Student: The target is a helix-turn-helix transcriptional regulator from Priestia, possibly just one domain of it: MMNKTKKLYSYKRNEKLIQARKGRELTQKQTAAIFGTSRQYICQIERGERRPGPEFAEKLAKFFAMSVQDLR

The starting binder is a nanobody, numbered sequentially along its chain: EVQLVESGGGLVQPGGSLRLSCAASGVTGDFFLGGWFRQAPGKGREFVATHLRFSGSGRTNYADSVKGRFTISRDNAGNSVYLQMNSLRAEDTAVYYCLFQARSKSSSRGLYLYWGQGTQVTVSS

Predicted structure:
């Protein structure tokens, strides 16, 4: 039986989020500041190392014109 | 077309106050974000403050360097955002840029992020 751990090791860059941020001429640091979070957290989300929680995912989706599913 | 009109910059003595305004025209009146960044000579653009409205409530975030001295607010009747700057210091000298996310009056477009042209704030004699 495959376990949950194999899915956790499949890091995928969120290219849609990265391009949405760059298209608005925002750095990761500026994006983090806008939302009151750390640059590291934004970087981790963009690299696929972390998923934003439900509330933050909704804020990001609205700001960047993305679906919540694109972020979680 | 969306236009941002920034005002309130100028020359002020240390310890003084200024109020910056950013008025958006060509928008439908619902916006998600209003904010301010600044850029001093020889430095990158630095975050100052944002006002985020999500699900009808507002949330503010401030740079540590301005907390307690600066206050961001919005005008619910108009599409304006303000920055009240108190106890100004020499290190607050910069060009201040309004950041505004709004929906154009054209209903075929979603929320877009707009930057102002900047207004100079100089804290000196």
């Amino acid at each position: 039986m495959m376990n949950k751990t194999k899915k956790l090791y499949s890091y995928k860059r969120n290219e849609k989020l990265i391009q949405a941020r760059k298209g608005r001429e925002l750095t990761q640091k500026q994006t983090a500041a806008i939302f009151g979070t750390s640059r590291q957290y934004i970087c981790q989300i963009e690299r696929g190392e972390r998923r934003p929680g439900p509330e933050f995912a909704e804020k990001l989706a609205k700001f960047f014109a993305m679906s919540v599913q694109d972020l979680r | 077309e969306v236009q941002l009109v920034e005002s309130g910059g100028g020359l002020v003595q240390p310890g003084g106050s200024l109020r910056l305004s950013c008025a958006a025209s060509g928008v439908t009146g619902d916006f998600f974000l209003g904010g301010w960044f600044r850029q001093a000579p020889g430095k990158g653009r630095e975050f100052v403050a944002t006002h985020l409205r999500f699900s009808g409530s507002g949330r503010t975030n401030y740079a540590d360097s301005v907390k307690g001295r600066f206050t961001i607010s919005r005008d619910n009747a108009g599409n304006s955002v303000y920055l009240q700057m108190n106890s100004l210091r020499a290190e607050d000298t910069a060009v201040y840029y309004c950041l505004f996310q709004a929906r154009s009056k054209s209903s075929s477009r979603g929320l877009y992020l707009y930057w102002g042209q900047g207004t100079q704030v100089t804290v000196s004699s």

Where do they meet?

Tutor: These structures and outcomes are all computed, and no binding has been measured. The site is mostly helical, with nonpolar target residues L26, I34, F35 and F63 alongside charged R24, E58, K59 and K62. The nanobody covers it with all three CDRs and framework residues F37, F47 and N61.

Student: What happens with F32L/L33F/F54L?

Tutor: The variant scores below the starting design. In CDR1, F32 lies against target K62 and F63, and L33 against F63, while F54 in CDR2 meets target E58, K59 and K62. With two rings removed and another added, the binder has no reliable placement, and no single swap can be blamed.

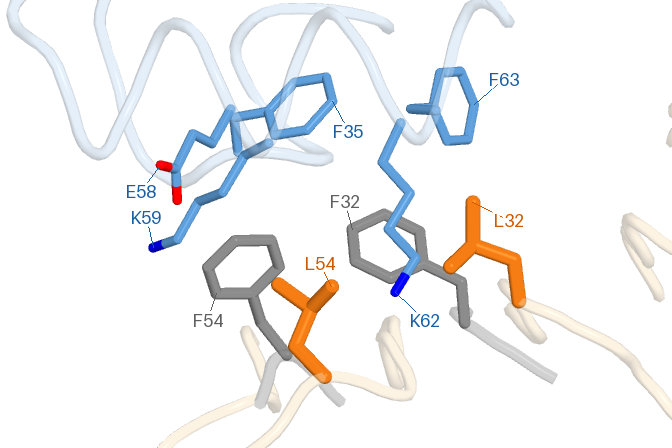
F54L and F32L near target E58, K59, K62 and F63, with old side chains gray, new ones orange and target residues blue. These views use one predicted model apiece and draw its polar contacts as dashes; some don't hold up in repeat predictions, and the text doesn't count them.

Student: And F32Y alone?

Tutor: The modelled interface deteriorates. Tyrosine keeps the ring that meets target K62 and F63 but adds a hydroxyl, which may be awkward to bury there. The pose becomes too uncertain to confirm that.

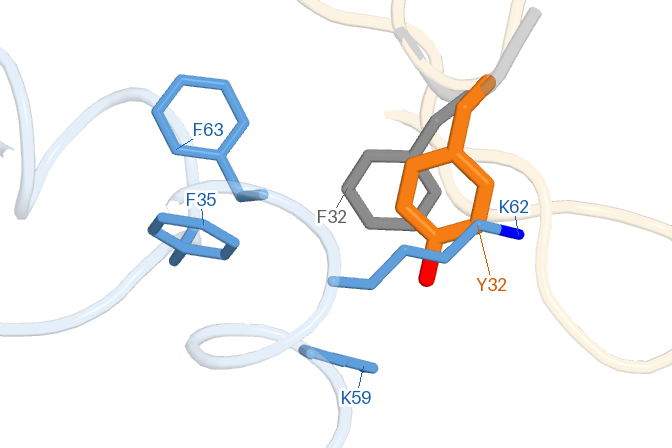
F32Y overlaid on the earlier pose, near target F35, K59, K62 and F63.

Student: How does T50K/F54Y/Q101S fare?

Tutor: It is strongly disfavored by the calculation, with no dependable pose. T50 in CDR2 and Q101 in CDR3 touch target I34 and F63 respectively and hydrogen-bond to their backbones. A long, charged lysine plausibly fits poorly beside I34, and serine may fall short of F63, but neither is separated from the new hydroxyl at 54.

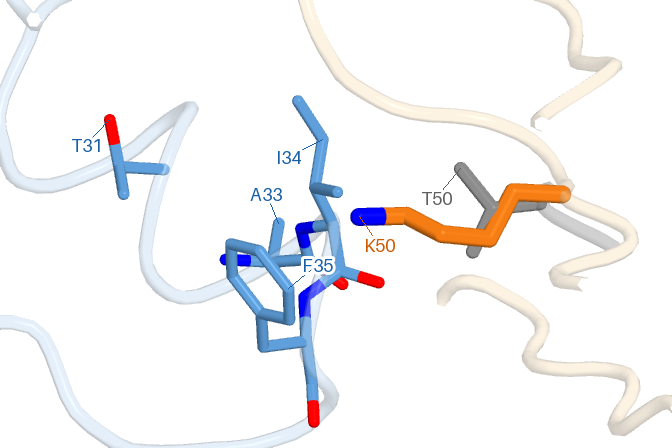
T50K overlaid on the earlier pose, near target T31, A33, I34 and F35.

Student: What about T50Y/L99I/Q101F?

Tutor: The predicted effect is negative, and the binder's position is unresolved. Bulky rings replace the hydrogen-bonding T50 and Q101, while the branch point shifts in CDR3's L99, which contacts target I34. Crowding or lost hydrogen bonds could be responsible.

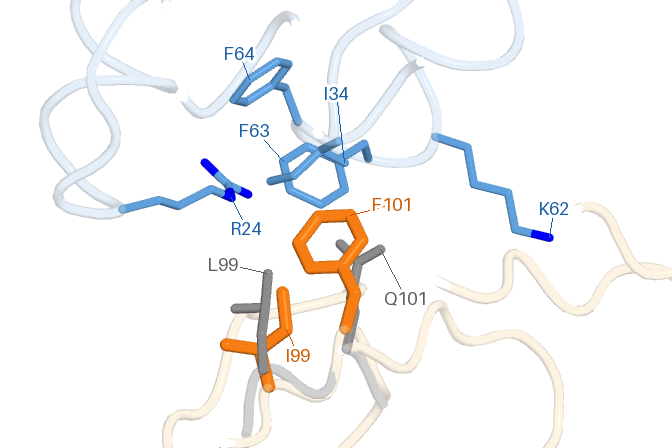
Q101F and L99I overlaid on the earlier pose, near target R24, I34, K62 and F63.

Student: What does Q101M do by itself?

Tutor: It scores below the starting design, without a trustworthy pose. Methionine is about as long as glutamine but lacks its amide, so the hydrogen bond to the backbone of target F63 may matter.

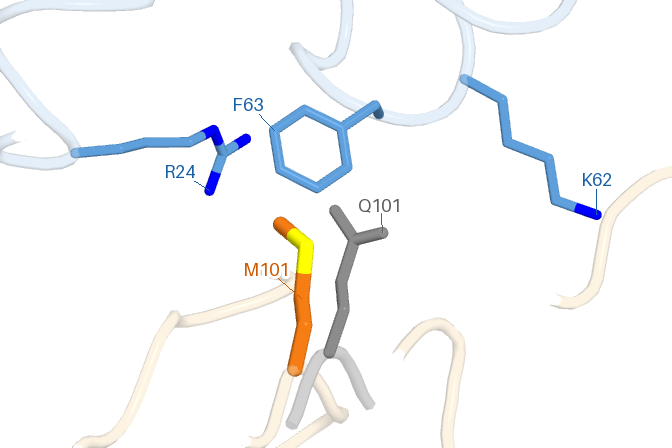
Q101M near target R24, K62 and F63.

Student: And Q101I?

Tutor: The calculation disfavors it, and the placement is again unclear. Isoleucine offers target F63 a nonpolar surface, but its side chain cannot hydrogen-bond either, which fits the same inference.

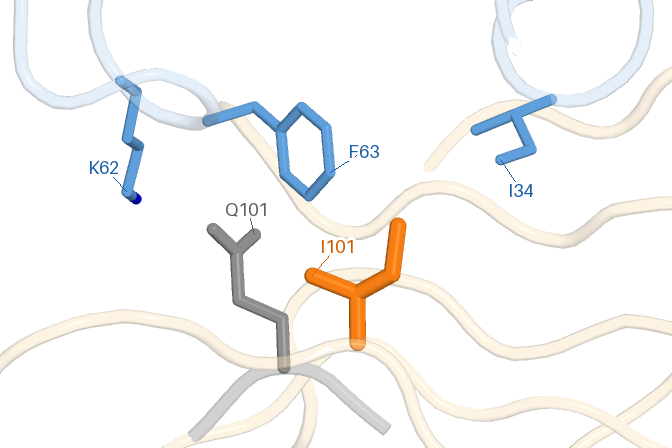
Q101I near target I34, K62 and F63.

Student: What comes of L113E?

Tutor: The modelled interface deteriorates sharply, leaving no settled pose. L113 in CDR3 rests against target R24, L26 and F63. Glutamate could in principle pair with arginine, but this spot probably offers the nonpolar stem of R24 and two hydrophobic neighbors, a costly place to bury a charge.

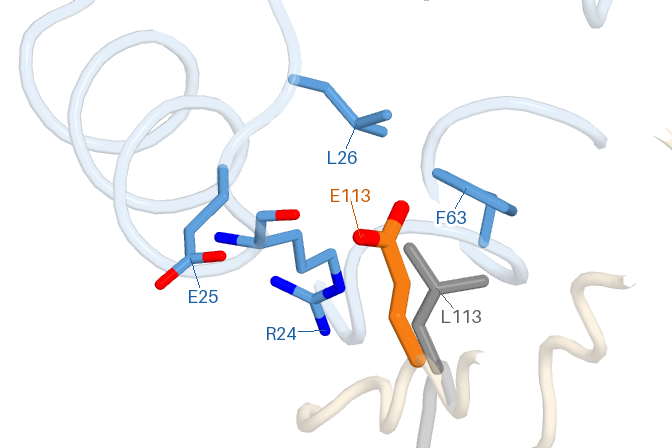
L113E overlaid on the earlier pose, near target R24, L26 and F63.

Student: How about L99M?

Tutor: Its predicted effect is negative, so the starting sequence remains the working design. Leucine's compact branch may suit target I34 better than a flexible methionine, though the variant's pose is too doubtful to tell.

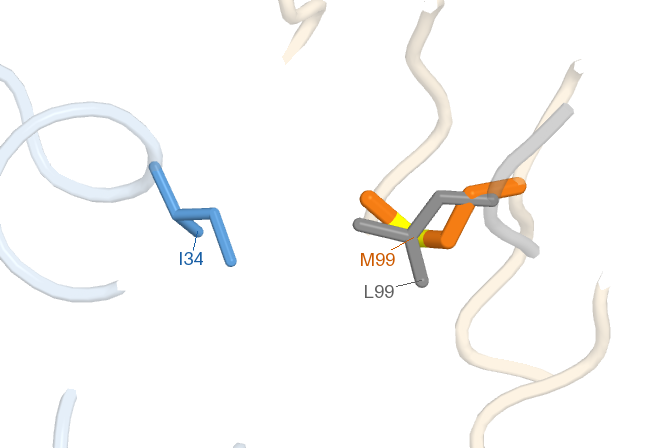
L99M beside target I34.

Student: What does L111Y do?

Tutor: It scores above the start and becomes the working design. In CDR3, leucine leans on target K62, whereas tyrosine only grazes it. Elsewhere, F54 gains contact with target E55, and L113 loses target L26. These contacts don't readily explain the gain.

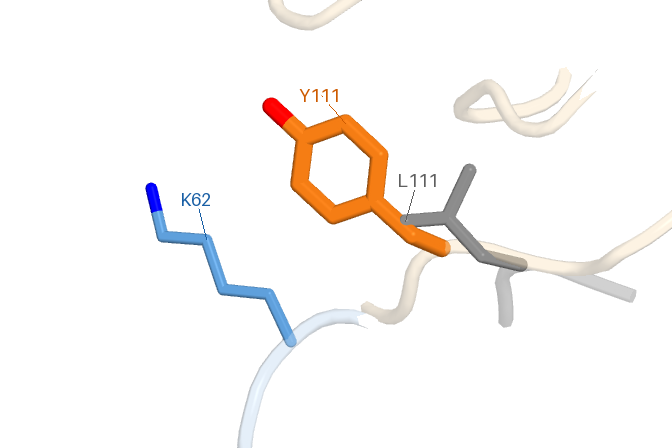
L111Y beside target K62.

Student: Next, F31D/L52I/Q101N?

Tutor: The calculation strongly favors it, and all three swaps are carried forward. F31 in CDR1 has no stable target contact, while D31 forms a salt bridge with target K62. I52 in CDR2 meets target F35 as leucine does. The shorter N101 still touches target F63, though glutamine's hydrogen bonds to the K62 and F63 backbone are absent here. L33 gains target I34, L113 regains L26, and F54 loses E55. An acid suits this lysine-rich edge, but the credit belongs to the swaps together.

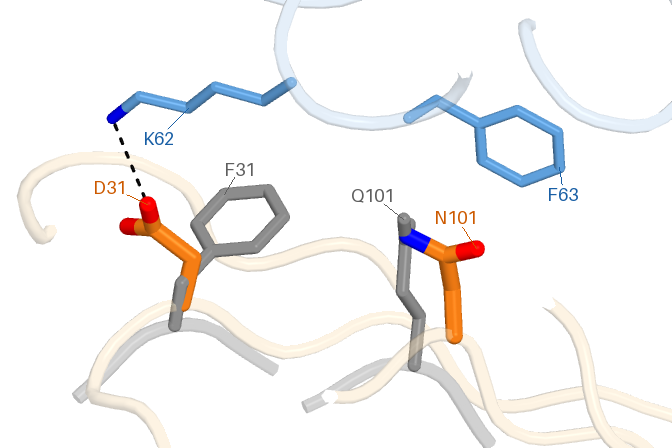
Q101N and F31D near target K62 and F63.

Student: And Y111M?

Tutor: The modelled interface is essentially unchanged, so Y111 stays. Both side chains now contact target K62. A backbone hydrogen bond to target R24 disappears, as does L33's contact with target I34, while N101 gains a hydrogen bond to the backbone of target F63. A ring seems optional at 111.

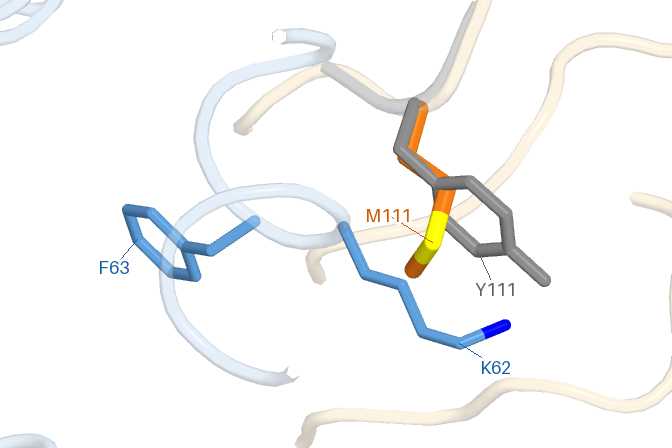
Y111M near target K62 and F63.

Student: What about D31G/N101I/Y112F?

Tutor: That scores far below the working design. Glycine gives up the salt bridge with target K62, I101 touches target F63 without an amide, and F112 in CDR3 loses tyrosine's contact with target R24. F32 gains target K62 and F63, evidently without compensating. The result echoes Q101I, but the other swaps may contribute.

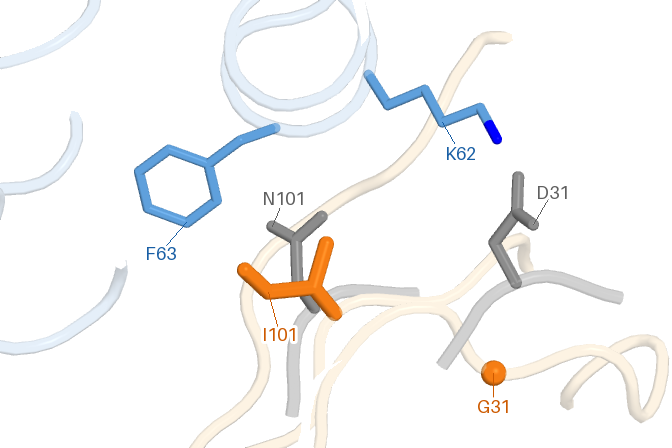
N101I and D31G near target K62 and F63.

Student: What happens with Y112Q?

Tutor: The modelled interface improves, making this the working design. Tyrosine lies against target R24, while glutamine only brushes R24 and A65. F32 picks up target K59, K62 and F63, although D31 loses its contact and salt bridge with K62, and L33 loses target I34. Perhaps the smaller polar residue lets the loops settle differently; its own contacts explain little.

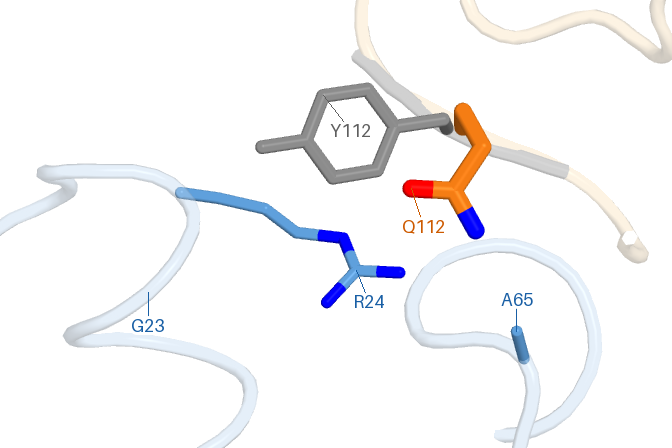
Y112Q near target G23, R24 and A65.

Student: And N101S?

Tutor: The predicted effect is negative. In the working design, N101 both touches target F63 and hydrogen-bonds to its backbone, whereas serine hardly reaches it. F32 also loses target K59, K62 and F63. The D31 salt bridge returns and L33 gains target I34 and F35, yet that isn't enough. Polarity alone seems insufficient at 101 without the reach of an amide.

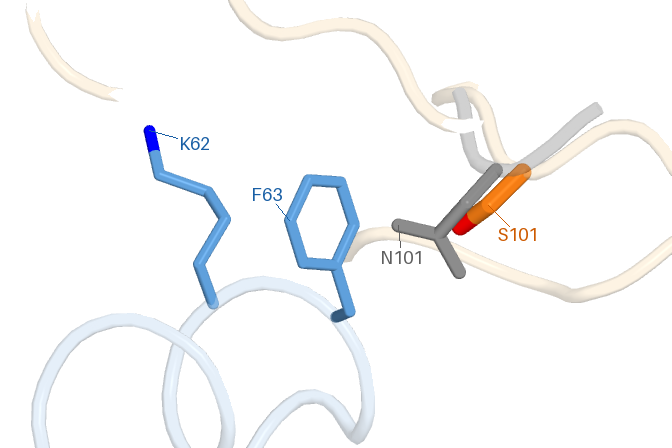
N101S near target K62 and F63.

Student: How does L33P do?

Tutor: It is heavily disfavored by the calculation. Proline still meets target F63, as leucine does. F32 loses target K59, while F54 gains K62 and N101 hydrogen-bonds to target R24. Those shifts hardly explain so large a drop, but proline restricts the backbone and lacks an amide hydrogen, so it may strain CDR1.

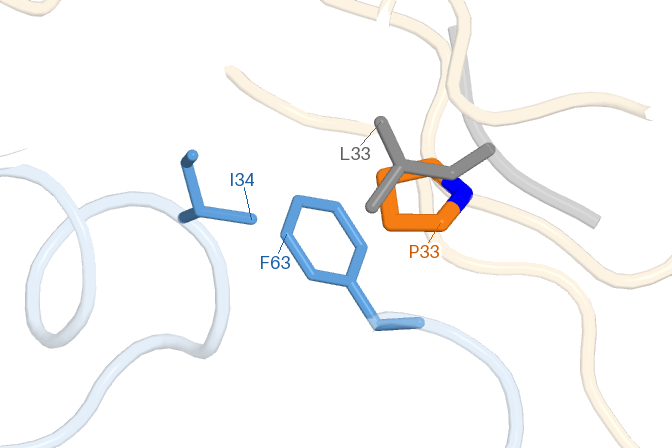
L33P near target I34 and F63.

Student: And L113D?

Tutor: It scores far below the working design, and the binder can no longer be placed with confidence. Like glutamate, aspartate puts a charge where leucine covers target R24, L26 and F63, strengthening the inference that this spot needs a nonpolar side chain.

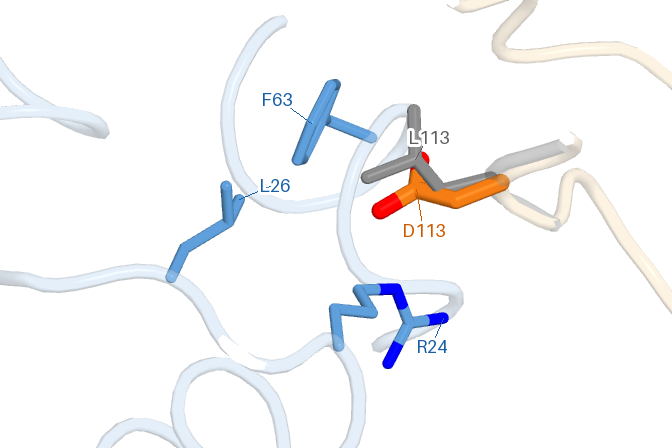
L113D overlaid on the earlier pose, near target R24, L26 and F63.

Student: Which design comes out best overall?

Tutor: The one carrying F31D/L52I/Q101N/L111Y/Y112Q, which scores far above the start and has a confidently predicted interface: EVQLVESGGGLVQPGGSLRLSCAASGVTGDDFLGGWFRQAPGKGREFVATHIRFSGSGRTNYADSVKGRFTISRDNAGNSVYLQMNSLRAEDTAVYYCLFNARSKSSSRGYQLYWGQGTQVTVSS

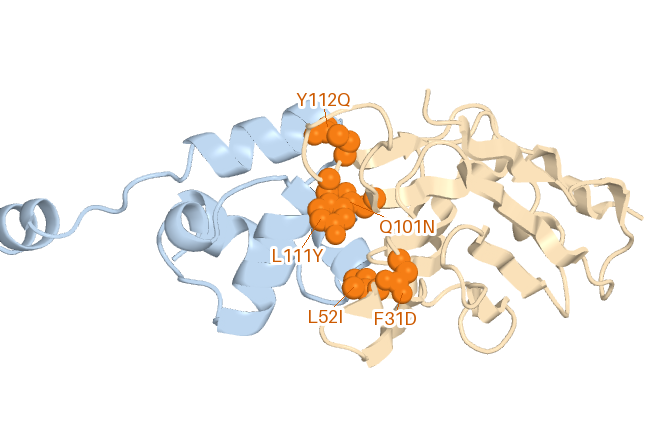
The final complex, with the target pale blue, the binder pale orange and side chains that differ from the start as orange spheres.

Student: So what does this target want from a binder?

Tutor: The predictions favor nonpolar coverage with well-placed hydrogen bonds to its backbone. Binder F32, L33 and L113 gather around target F63, with an amide at 101 bonding to its backbone. Binder F37, F47 and T50 cover target I34, whose backbone bonds to T50 and N61. Binder I52 meets target F35, and F54 lies along E55, E58 and K59. Several of these positions are never varied alone, so their requirements are less certain.

At the edge, the calculation favors tyrosine or methionine at binder 111 and glutamine over tyrosine at 112. D31 arrives in a favored combination, but its salt bridge isn't a constant feature. The predictions argue most strongly against acids at 113 and proline at 33, and also against tyrosine at 32, methionine at 99, and nonpolar residues or a short serine at 101.